# Mutating a nanobody against a PD-(D/E)XK endonuclease-like protein

The starting design is a 115-residue nanobody that uses its three binding loops (CDRs) and part of its framework to meet its target, a PD-(D/E)XK endonuclease-like domain-containing protein. All structures and binding outcomes here are computed, not measured.

Target sequence: METTPTAPDVDHLARLNAHPRDKRITFDPIPHTYTIDGDPTVKYTSVTTWNHSHFEEFDADAIIASMMRSKKWTESKYYGQTPDQIKAGWDKNRDEAAAAGTAMHYDIECFYNECPRENDSVEYQYFKQFVEDYPNLEPYRTEWTVFHEELRISGSIDMVFRNKEDGTLSIYDWKRCREIKKTDRKCSKNPVIEHIPDTNFWHYCLQLNTYKAILESKYGATIRDMYLVCLHPENTNKSYQRIKVLELSDDIHRLFAQRAMELVKEKTD

Starting design: QLQLVESGGGLVQAGGSMRLSCAASRNIESYIVGWHRQAPGKQRELVAKILLDRIDYADSVKGRFTISRDNTKNTVYLQMNSLKVEDTAVYYCAAAYYKGEVSYWGQGTQVTVSS

Modelled complex:
């Protein structure tokens, strides 16, 4: 009997480990919109957008101007380019990196939903080494859309594993970035978390701790630990890098309190 | 910036067929690409989307519409069969990176289904 091939079933874990709140949220990846309880008039902010708002925006023109003022400018690979040409090259590199990250995330999602795809990329080879080293991590959910209705925040968690011995959960996030930087002189512009450096490591810590807070307060979960797994082809150890995310419970509590007060003010205005 | 240009819209009788095309300014293989539509007085709604080998359709068009793509031409298609008056709308091609918050939209093409 001849059958037509069907698309991979990336919802296997979502069905196996369904949560009652799953029926209350829908996500449209174009234009990246979460709708809760079928009500599009209540606007939710994504976890990533909300956490980015605590830091200054990237200013490409200021960075280019600083490079062009450097006494080493004539030795730069950018020497002879206009600011617009430099920005166009950065945009191209960013787009190519994003495309590679897309393929990586999708293929990992398929792997944990028991529909693995052929992938011979360096990133995926590093991922397979991670799987080999951590065979006892039990997949629980992939791309789990979660929300907090009082705070009007929502997001999608890359990976959640279940810890069999006590039923606690662990949050993992797959990264394809060249460097996870932990220090910088610049810190958050938000007075509530002025001590947090403006680096990608701390941005990721805030992100995963936000997911933890949502899961613990609204989903009845207990989150044991959180990790970043960096899979960039240029990793110097020529494999994955597993980086523990710091606990920021006090910082998240203060940010949630700030958000709650901001939403109350919006109602009375 | 990624640019999307729709073509193929127009007037068609109910029960007829129409094929929409969306030409992208560069390779879109790793994007989520889809078609949305907006009828007069209604909110924009998803019609179909494709990411790599995953395809999803709105219930209202399942079995009648087919999304496909040709990565060598950077083009996504929407084949619309058994058209109904209710399918009358402006159809938009849209794309985003998987997990990306920035989306790219075409200008739209009018599809009008007459009874």
């Amino acid at each position: 009997m001849e059958t037509t091939p069907t698309a991979p079933d990336v919802d296997h874990l979502a069905r196996l480990n369904a949560h009652p709140r799953d029926k209350r949220i829908t996500f449209d990846p174009i234009p990246h919109t979460y709708t809760i309880d079928g009500d599009p008039t209540v606007k939710y902010t994504s976890v990533t957008t909300w956490n980015h708002s605590h830091f200054e925006e990237f200013d490409a023109d200021a960075i280019i101007a600083s490079m062009m003022r450097s006494k080493k400018w004539t030795e730069s690979k950018y020497y002879g380019q206009t600011p617009d040409q430099i920005k166009a090259g950065w945009d191209k590199n960013r787009d190519e990196a994003a495309a590679a990250g897309t393929a990586m995330h999708y293929d990992i999602e398929c792997f944990y939903n028991e529909c693995p795809r052929e992938n011979d990329s360096v990133e995926y080879q590093y991922f397979k080494q991670f799987v080999e080293d951590y065979p006892n991590l039990e997949p629980y959910r992939t791309e789990w859309t979660v929300f907090h209705e009082e705070l009007r925040i929502s997001g999608s968690i890359d990976m959640v594993f279940r810890n069999k011995e006590d039923g606690t959960l662990s949050i993992y996030d797959w990264k394809r970035c060249r460097e996870i930087k932990k220090t910088d002189r610049k810190c958050s512009k938000n007075p509530v978390i002025e001590h947090i450096p403006d680096t990608n490591f701390w941005h990721y810590c805030l992100q995963l701790n936000t997911y933890k807070a949502i899961l613990e307060s609204k989903y009845g979960a207990t989150i044991r630990d959180m990790y970043l797994v960096c899979l960039h082809p240029e990793n110097t150890n020529k494999s994955y890098q597993r980086i523990k995310v710091l606990e920021l419970s006090d910082d998240i509590h203060r940010l949630f309190a700030q958000r709650a007060m901001e939403l109350v003010k919006e109602k009375t205005d | 910036q990624l640019q999307l240009v729709e073509s193929g819209g127009g007037l068609v009788q109910a029960g007829g067929s129409m094929r929409l095309s969306c030409a992208a300014s560069r390779n879109i293989e790793s994007y989520i690409v889809g078609w949305h539509r907006q009828a007069p007085g209604k909110q924009r709604e998803l019609v179909a989307k494709i990411l790599l080998d995953r395809i999803d359709y709105a219930d209202s068009v399942k079995g009648r519409f087919t999304i496909s793509r040709d990565n060598t031409k950077n083009t996504v298609y929407l084949q619309m069969n058994s058209l109904k008056v209710e399918d009358t709308a402006v159809y938009y091609c849209a794309a985003a990176y998987y997990k990306g918050e920035v989306s790219y939209w075409g200008q739209g093409t009018q599809v009008t289904v007459s009874s």

Numbering is sequential along each chain and follows no antibody scheme. CDR1 lies against target P29, I30 and the helix bearing D95 and A99. CDR2 sits by target Y106 and R117, while CDR3 reaches target H32, H105, E143 and D158. Each candidate mutates the parent sequence, meaning the best binder so far, and only improvements carry forward.

## L51I

Is L51I, in CDR2, expected to keep, gain or lose binding?

Prediction: Likely to lose binding. Leucine grazes target T102 and Y106, whereas isoleucine grazes only Y106, and binder H36 loses its hydrogen bond to target D28. Branching nearer the backbone may fit this helix face less well.

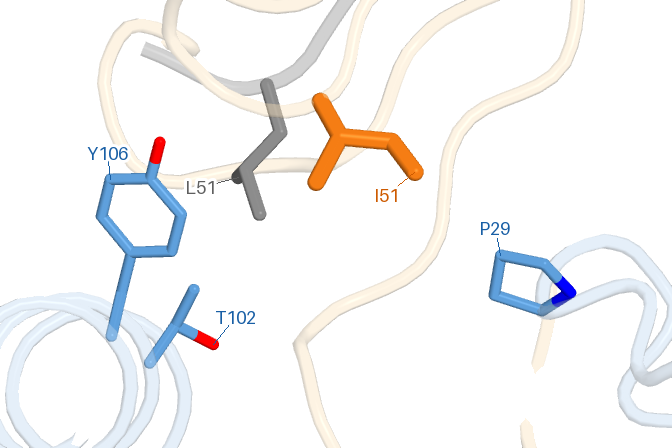
L51I is shown with the old side chain gray, the new one orange, and target P29, T102 and Y106 blue. These views use one predicted model apiece and draw its polar contacts as dashes; the text goes by what most predictions agree on, which may be fewer bonds.

## D53Y

Does D53Y, in CDR2, make a better, worse or equivalent binder?

Prediction: About equivalent, so D53 stays. Aspartate forms a salt bridge with target R117 and a hydrogen bond with Y106. Tyrosine trades these for packing against target P5 and R117 and a backbone hydrogen bond with A7, while binder Y98 gains contacts. The gains and losses seem to cancel.

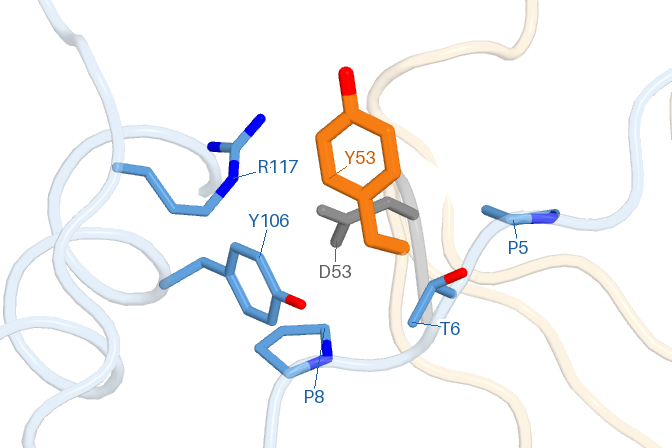
D53Y is shown with target P5, P8, Y106 and R117.

## R54W

If only R54W, in CDR2, separates a candidate from the parent sequence, how does its affinity compare?

Prediction: Higher expected affinity, and R54W is carried forward. Both side chains rest against target V10 and Y106. The salt bridge to target D11 goes, and binder L46 gains contact with target D28. The broad indole ring may suit this hydrophobic patch enough to outweigh the lost charge pair.

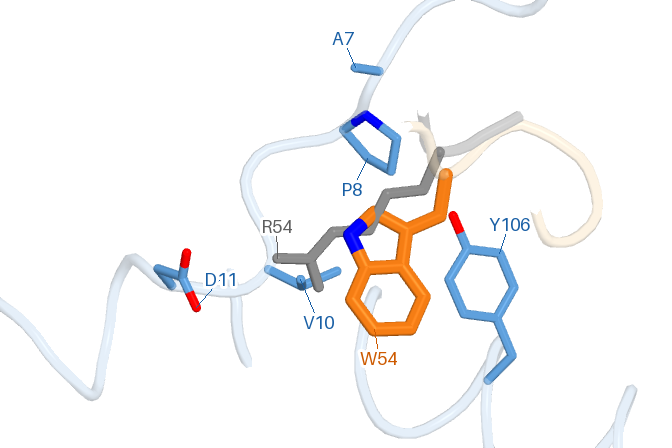
R54W is shown with target V10, D11 and Y106.

## E101S

Should I prioritize E101S, in CDR3, when choosing binders to make?

Prediction: No, computed binding falls sharply. Glutamate lies against target H32 and hydrogen-bonds to S46, T48 and T49. The serine candidate cannot be placed reliably on the target, perhaps because serine is too short to reach that cluster of hydroxyl groups.

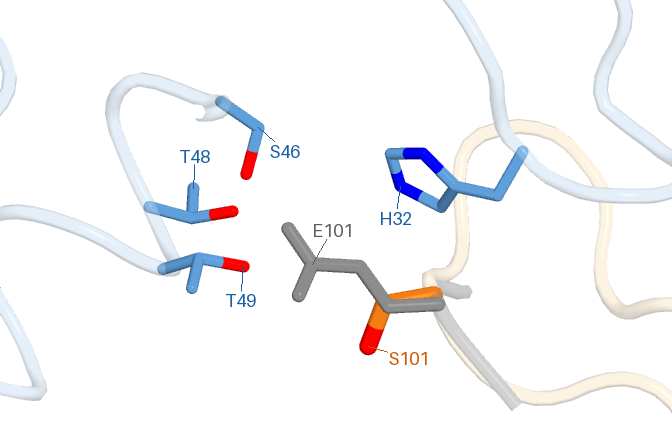
E101S is shown with target H32, S46, T48 and T49.

## I32T

Which label fits I32T, in CDR1: beneficial, detrimental or neutral?

Prediction: Strongly detrimental. Isoleucine nestles against target P29 and I30, and with threonine no dependable binding arrangement emerges. A smaller side chain bearing a hydroxyl probably covers this nonpolar loop poorly.

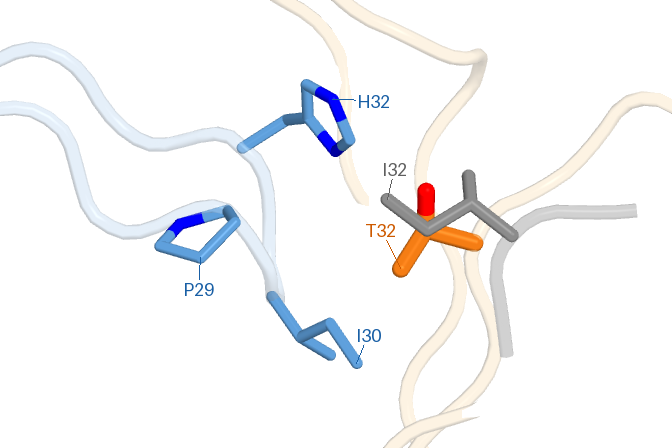
I32T is shown with target P29, I30 and H32.

## S103N

Where does S103N, in CDR3, stand relative to the parent sequence?

Prediction: Far behind. Serine sits against target I30, while the asparagine candidate's placement is uncertain. There may be too little room there for a larger polar group.

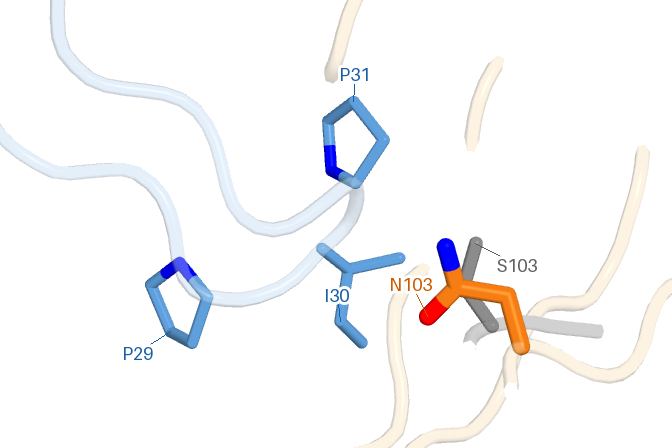
S103N is shown with target P29, I30 and P31.

## G34K

Would G34K, in CDR1, keep, gain or lose binding?

Prediction: Likely to lose a great deal. Glycine only brushes target I30, and lysine leaves the complex without a trustworthy model. The lack of a side chain may be what makes room for the target loop.

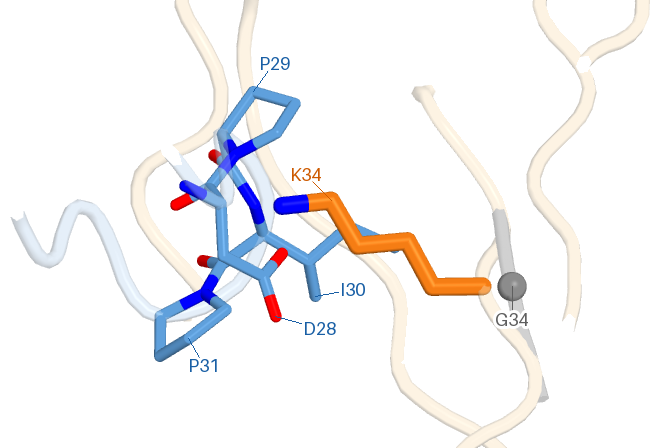
G34K is laid onto the earlier design's pose, beside target D28, P29, I30 and P31.

## Y98L

Is the CDR3 candidate Y98L a better, worse or equivalent binder?

Prediction: Better in the model, and Y98L joins the parent sequence. Leucine keeps the packing against target T102, gives up tyrosine's hydrogen bond to target E109, and bonds through its backbone to target H32 and T102. Binder E101 loses its hydrogen bond to target T48. The smaller side chain may let the backbone settle closer.

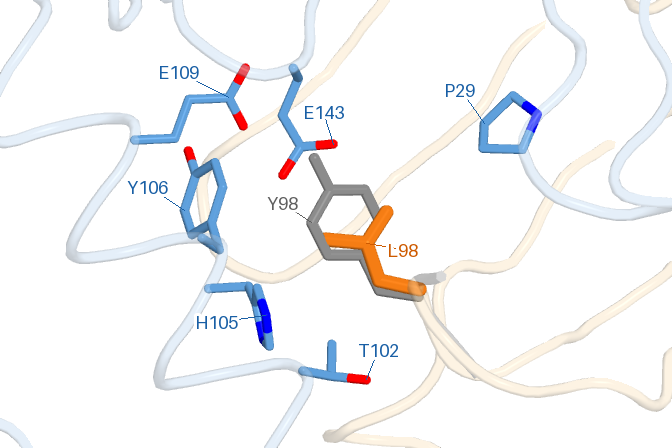
Y98L is shown with target T102, H105, Y106 and E109.

## W54P

How would affinity compare if the parent sequence carried W54P in CDR2?

Prediction: Much lower expected affinity. Tryptophan contacts target V10 and Y106, and its backbone now hydrogen-bonds to Y106. Proline yields no reliable complex. It lacks the reach of both arginine and tryptophan, and its rigid backbone, with no amide hydrogen, may distort the loop.

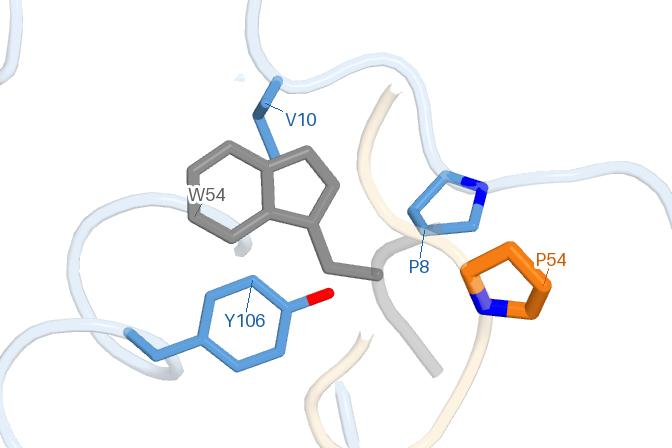
W54P is laid onto the earlier design's pose, beside target P8, V10 and Y106.

## K99T

Does K99T, in CDR3, deserve priority?

Prediction: No, modelled binding drops steeply. Lysine runs along target H105 and forms salt bridges with E143 and D158. Threonine has neither the length nor the charge for this acidic site, which may explain why no convincing fit appears.

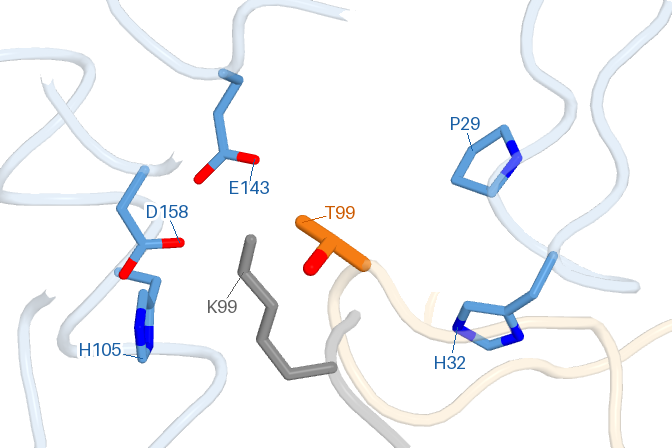
K99T is laid onto the earlier design's pose, beside target H105, E143 and D158.

## S30K

Is S30K, in CDR1, beneficial, detrimental or neutral?

Prediction: Highly detrimental. Serine fits against target A99, whereas the lysine candidate has no well-defined position. Although acidic target residues lie nearby, a long side chain may crowd the helix.

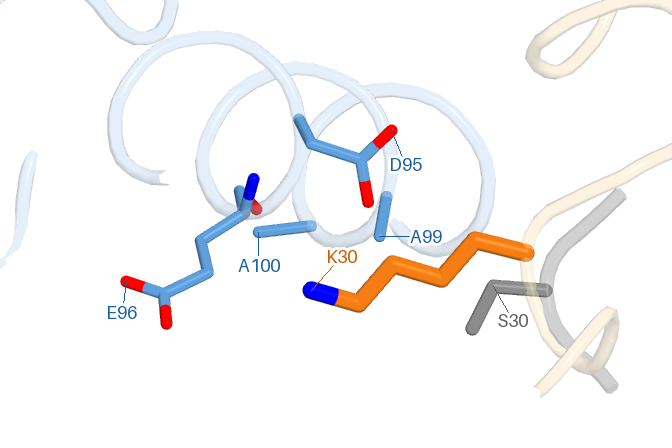
S30K is laid onto the earlier design's pose, beside target D95, E96 and A99.

## Y31K

Where does Y31K, in CDR1, stand against the parent sequence?

Prediction: A long way behind. Tyrosine hydrogen-bonds to target D95, and with lysine the binding geometry is unresolved. Lysine could in principle pair with aspartate, so this contact alone does not explain the loss.

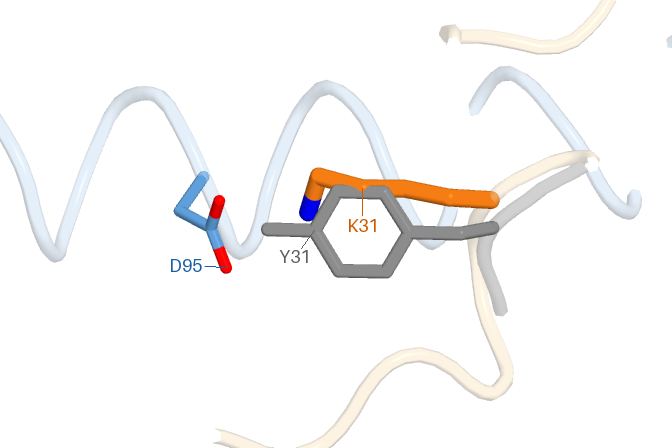
Y31K is laid onto the earlier design's pose, beside target D95.

## G100S

Should I expect G100S, in CDR3, to keep, gain or lose binding?

Prediction: Likely to gain binding, and G100S is kept. Glycine's backbone hydrogen-bonds to target H32, which serine only skims, and binder L98 also loses its bond to that histidine. However, binder E101 gains packing against target H32 and a hydrogen bond to target S46, while binder D53 gains packing against target Y106. The benefit may be indirect, arising from loop shape.

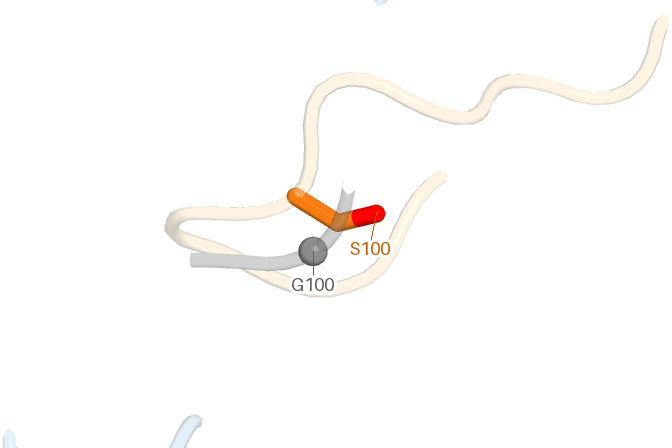
G100S is shown with no target residue close enough to draw.

## R26H

Does R26H, in CDR1, leave the binder better, worse or equivalent?

Prediction: Roughly equivalent, so R26 stays. Arginine's salt bridge to target D95 disappears, and histidine makes no lasting contact. That charge pair apparently adds little.

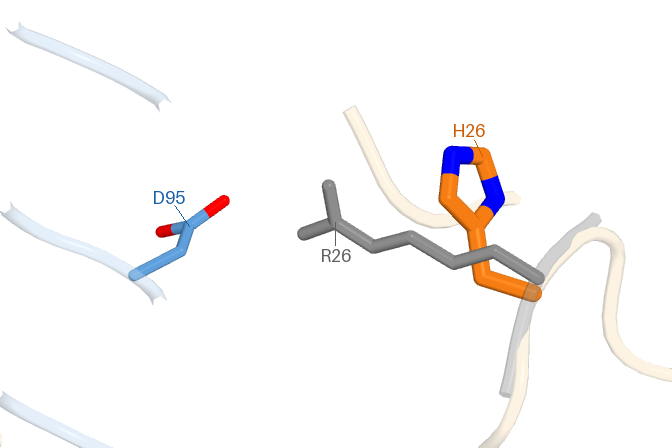
R26H is shown with target D95.

## Y97L

Imagine the parent sequence with only Y97L added, in CDR3. How does its affinity compare?

Prediction: Far lower computed affinity. Tyrosine spans target D95, A98 and A99, but leucine touches only A98. A flat ring probably covers this alanine-rich stretch of helix better than a branched side chain can.

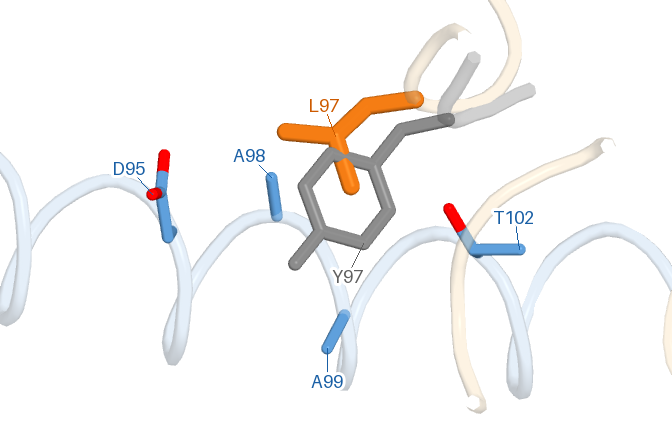
Y97L is shown with target D95, A98, A99 and T102.

## R54W+Y98L+G100S

The best design overall carries R54W+Y98L+G100S. It is predicted to bind far better than the starting design, and its interface is modelled with confidence.

Final design: QLQLVESGGGLVQAGGSMRLSCAASRNIESYIVGWHRQAPGKQRELVAKILLDWIDYADSVKGRFTISRDNTKNTVYLQMNSLKVEDTAVYYCAAAYLKSEVSYWGQGTQVTVSS

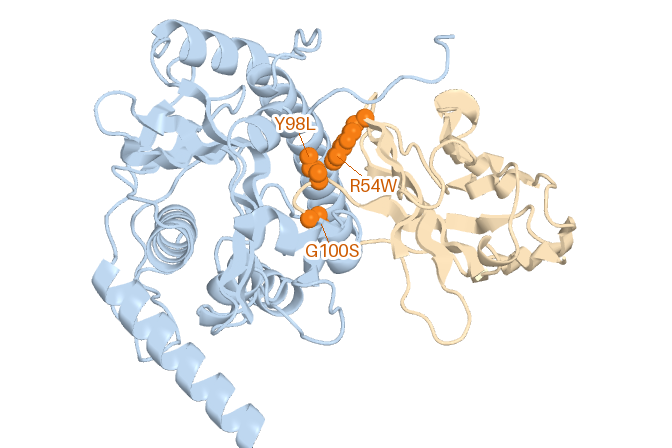
The final complex shows the target in pale blue, the binder in pale orange, and the R54W+Y98L+G100S side chains as orange spheres.

## What does this target want from a binder?

In CDR3, the predictions favor an aromatic Y97 against the target helix, a long, positive K99 at target E143 and D158, and an acidic E101 at target S46, T48 and T49. They prefer leucine to tyrosine at binder position 98, and serine to glycine at 100.

Elsewhere they favor nonpolar contact, with binder I32 against target P29 and I30, and binder L51 and W54 around target Y106. Binder Y31 is also worth keeping, though the reason is less clear.

Salt bridges differ in value: those from binder positions 26, 53 and 54 appear replaceable, unlike those from K99. The predictions argue against trimming binder I32, Y97, K99 or E101, placing proline at 54, or putting bulkier polar side chains where the binder has the small S30, G34 and S103.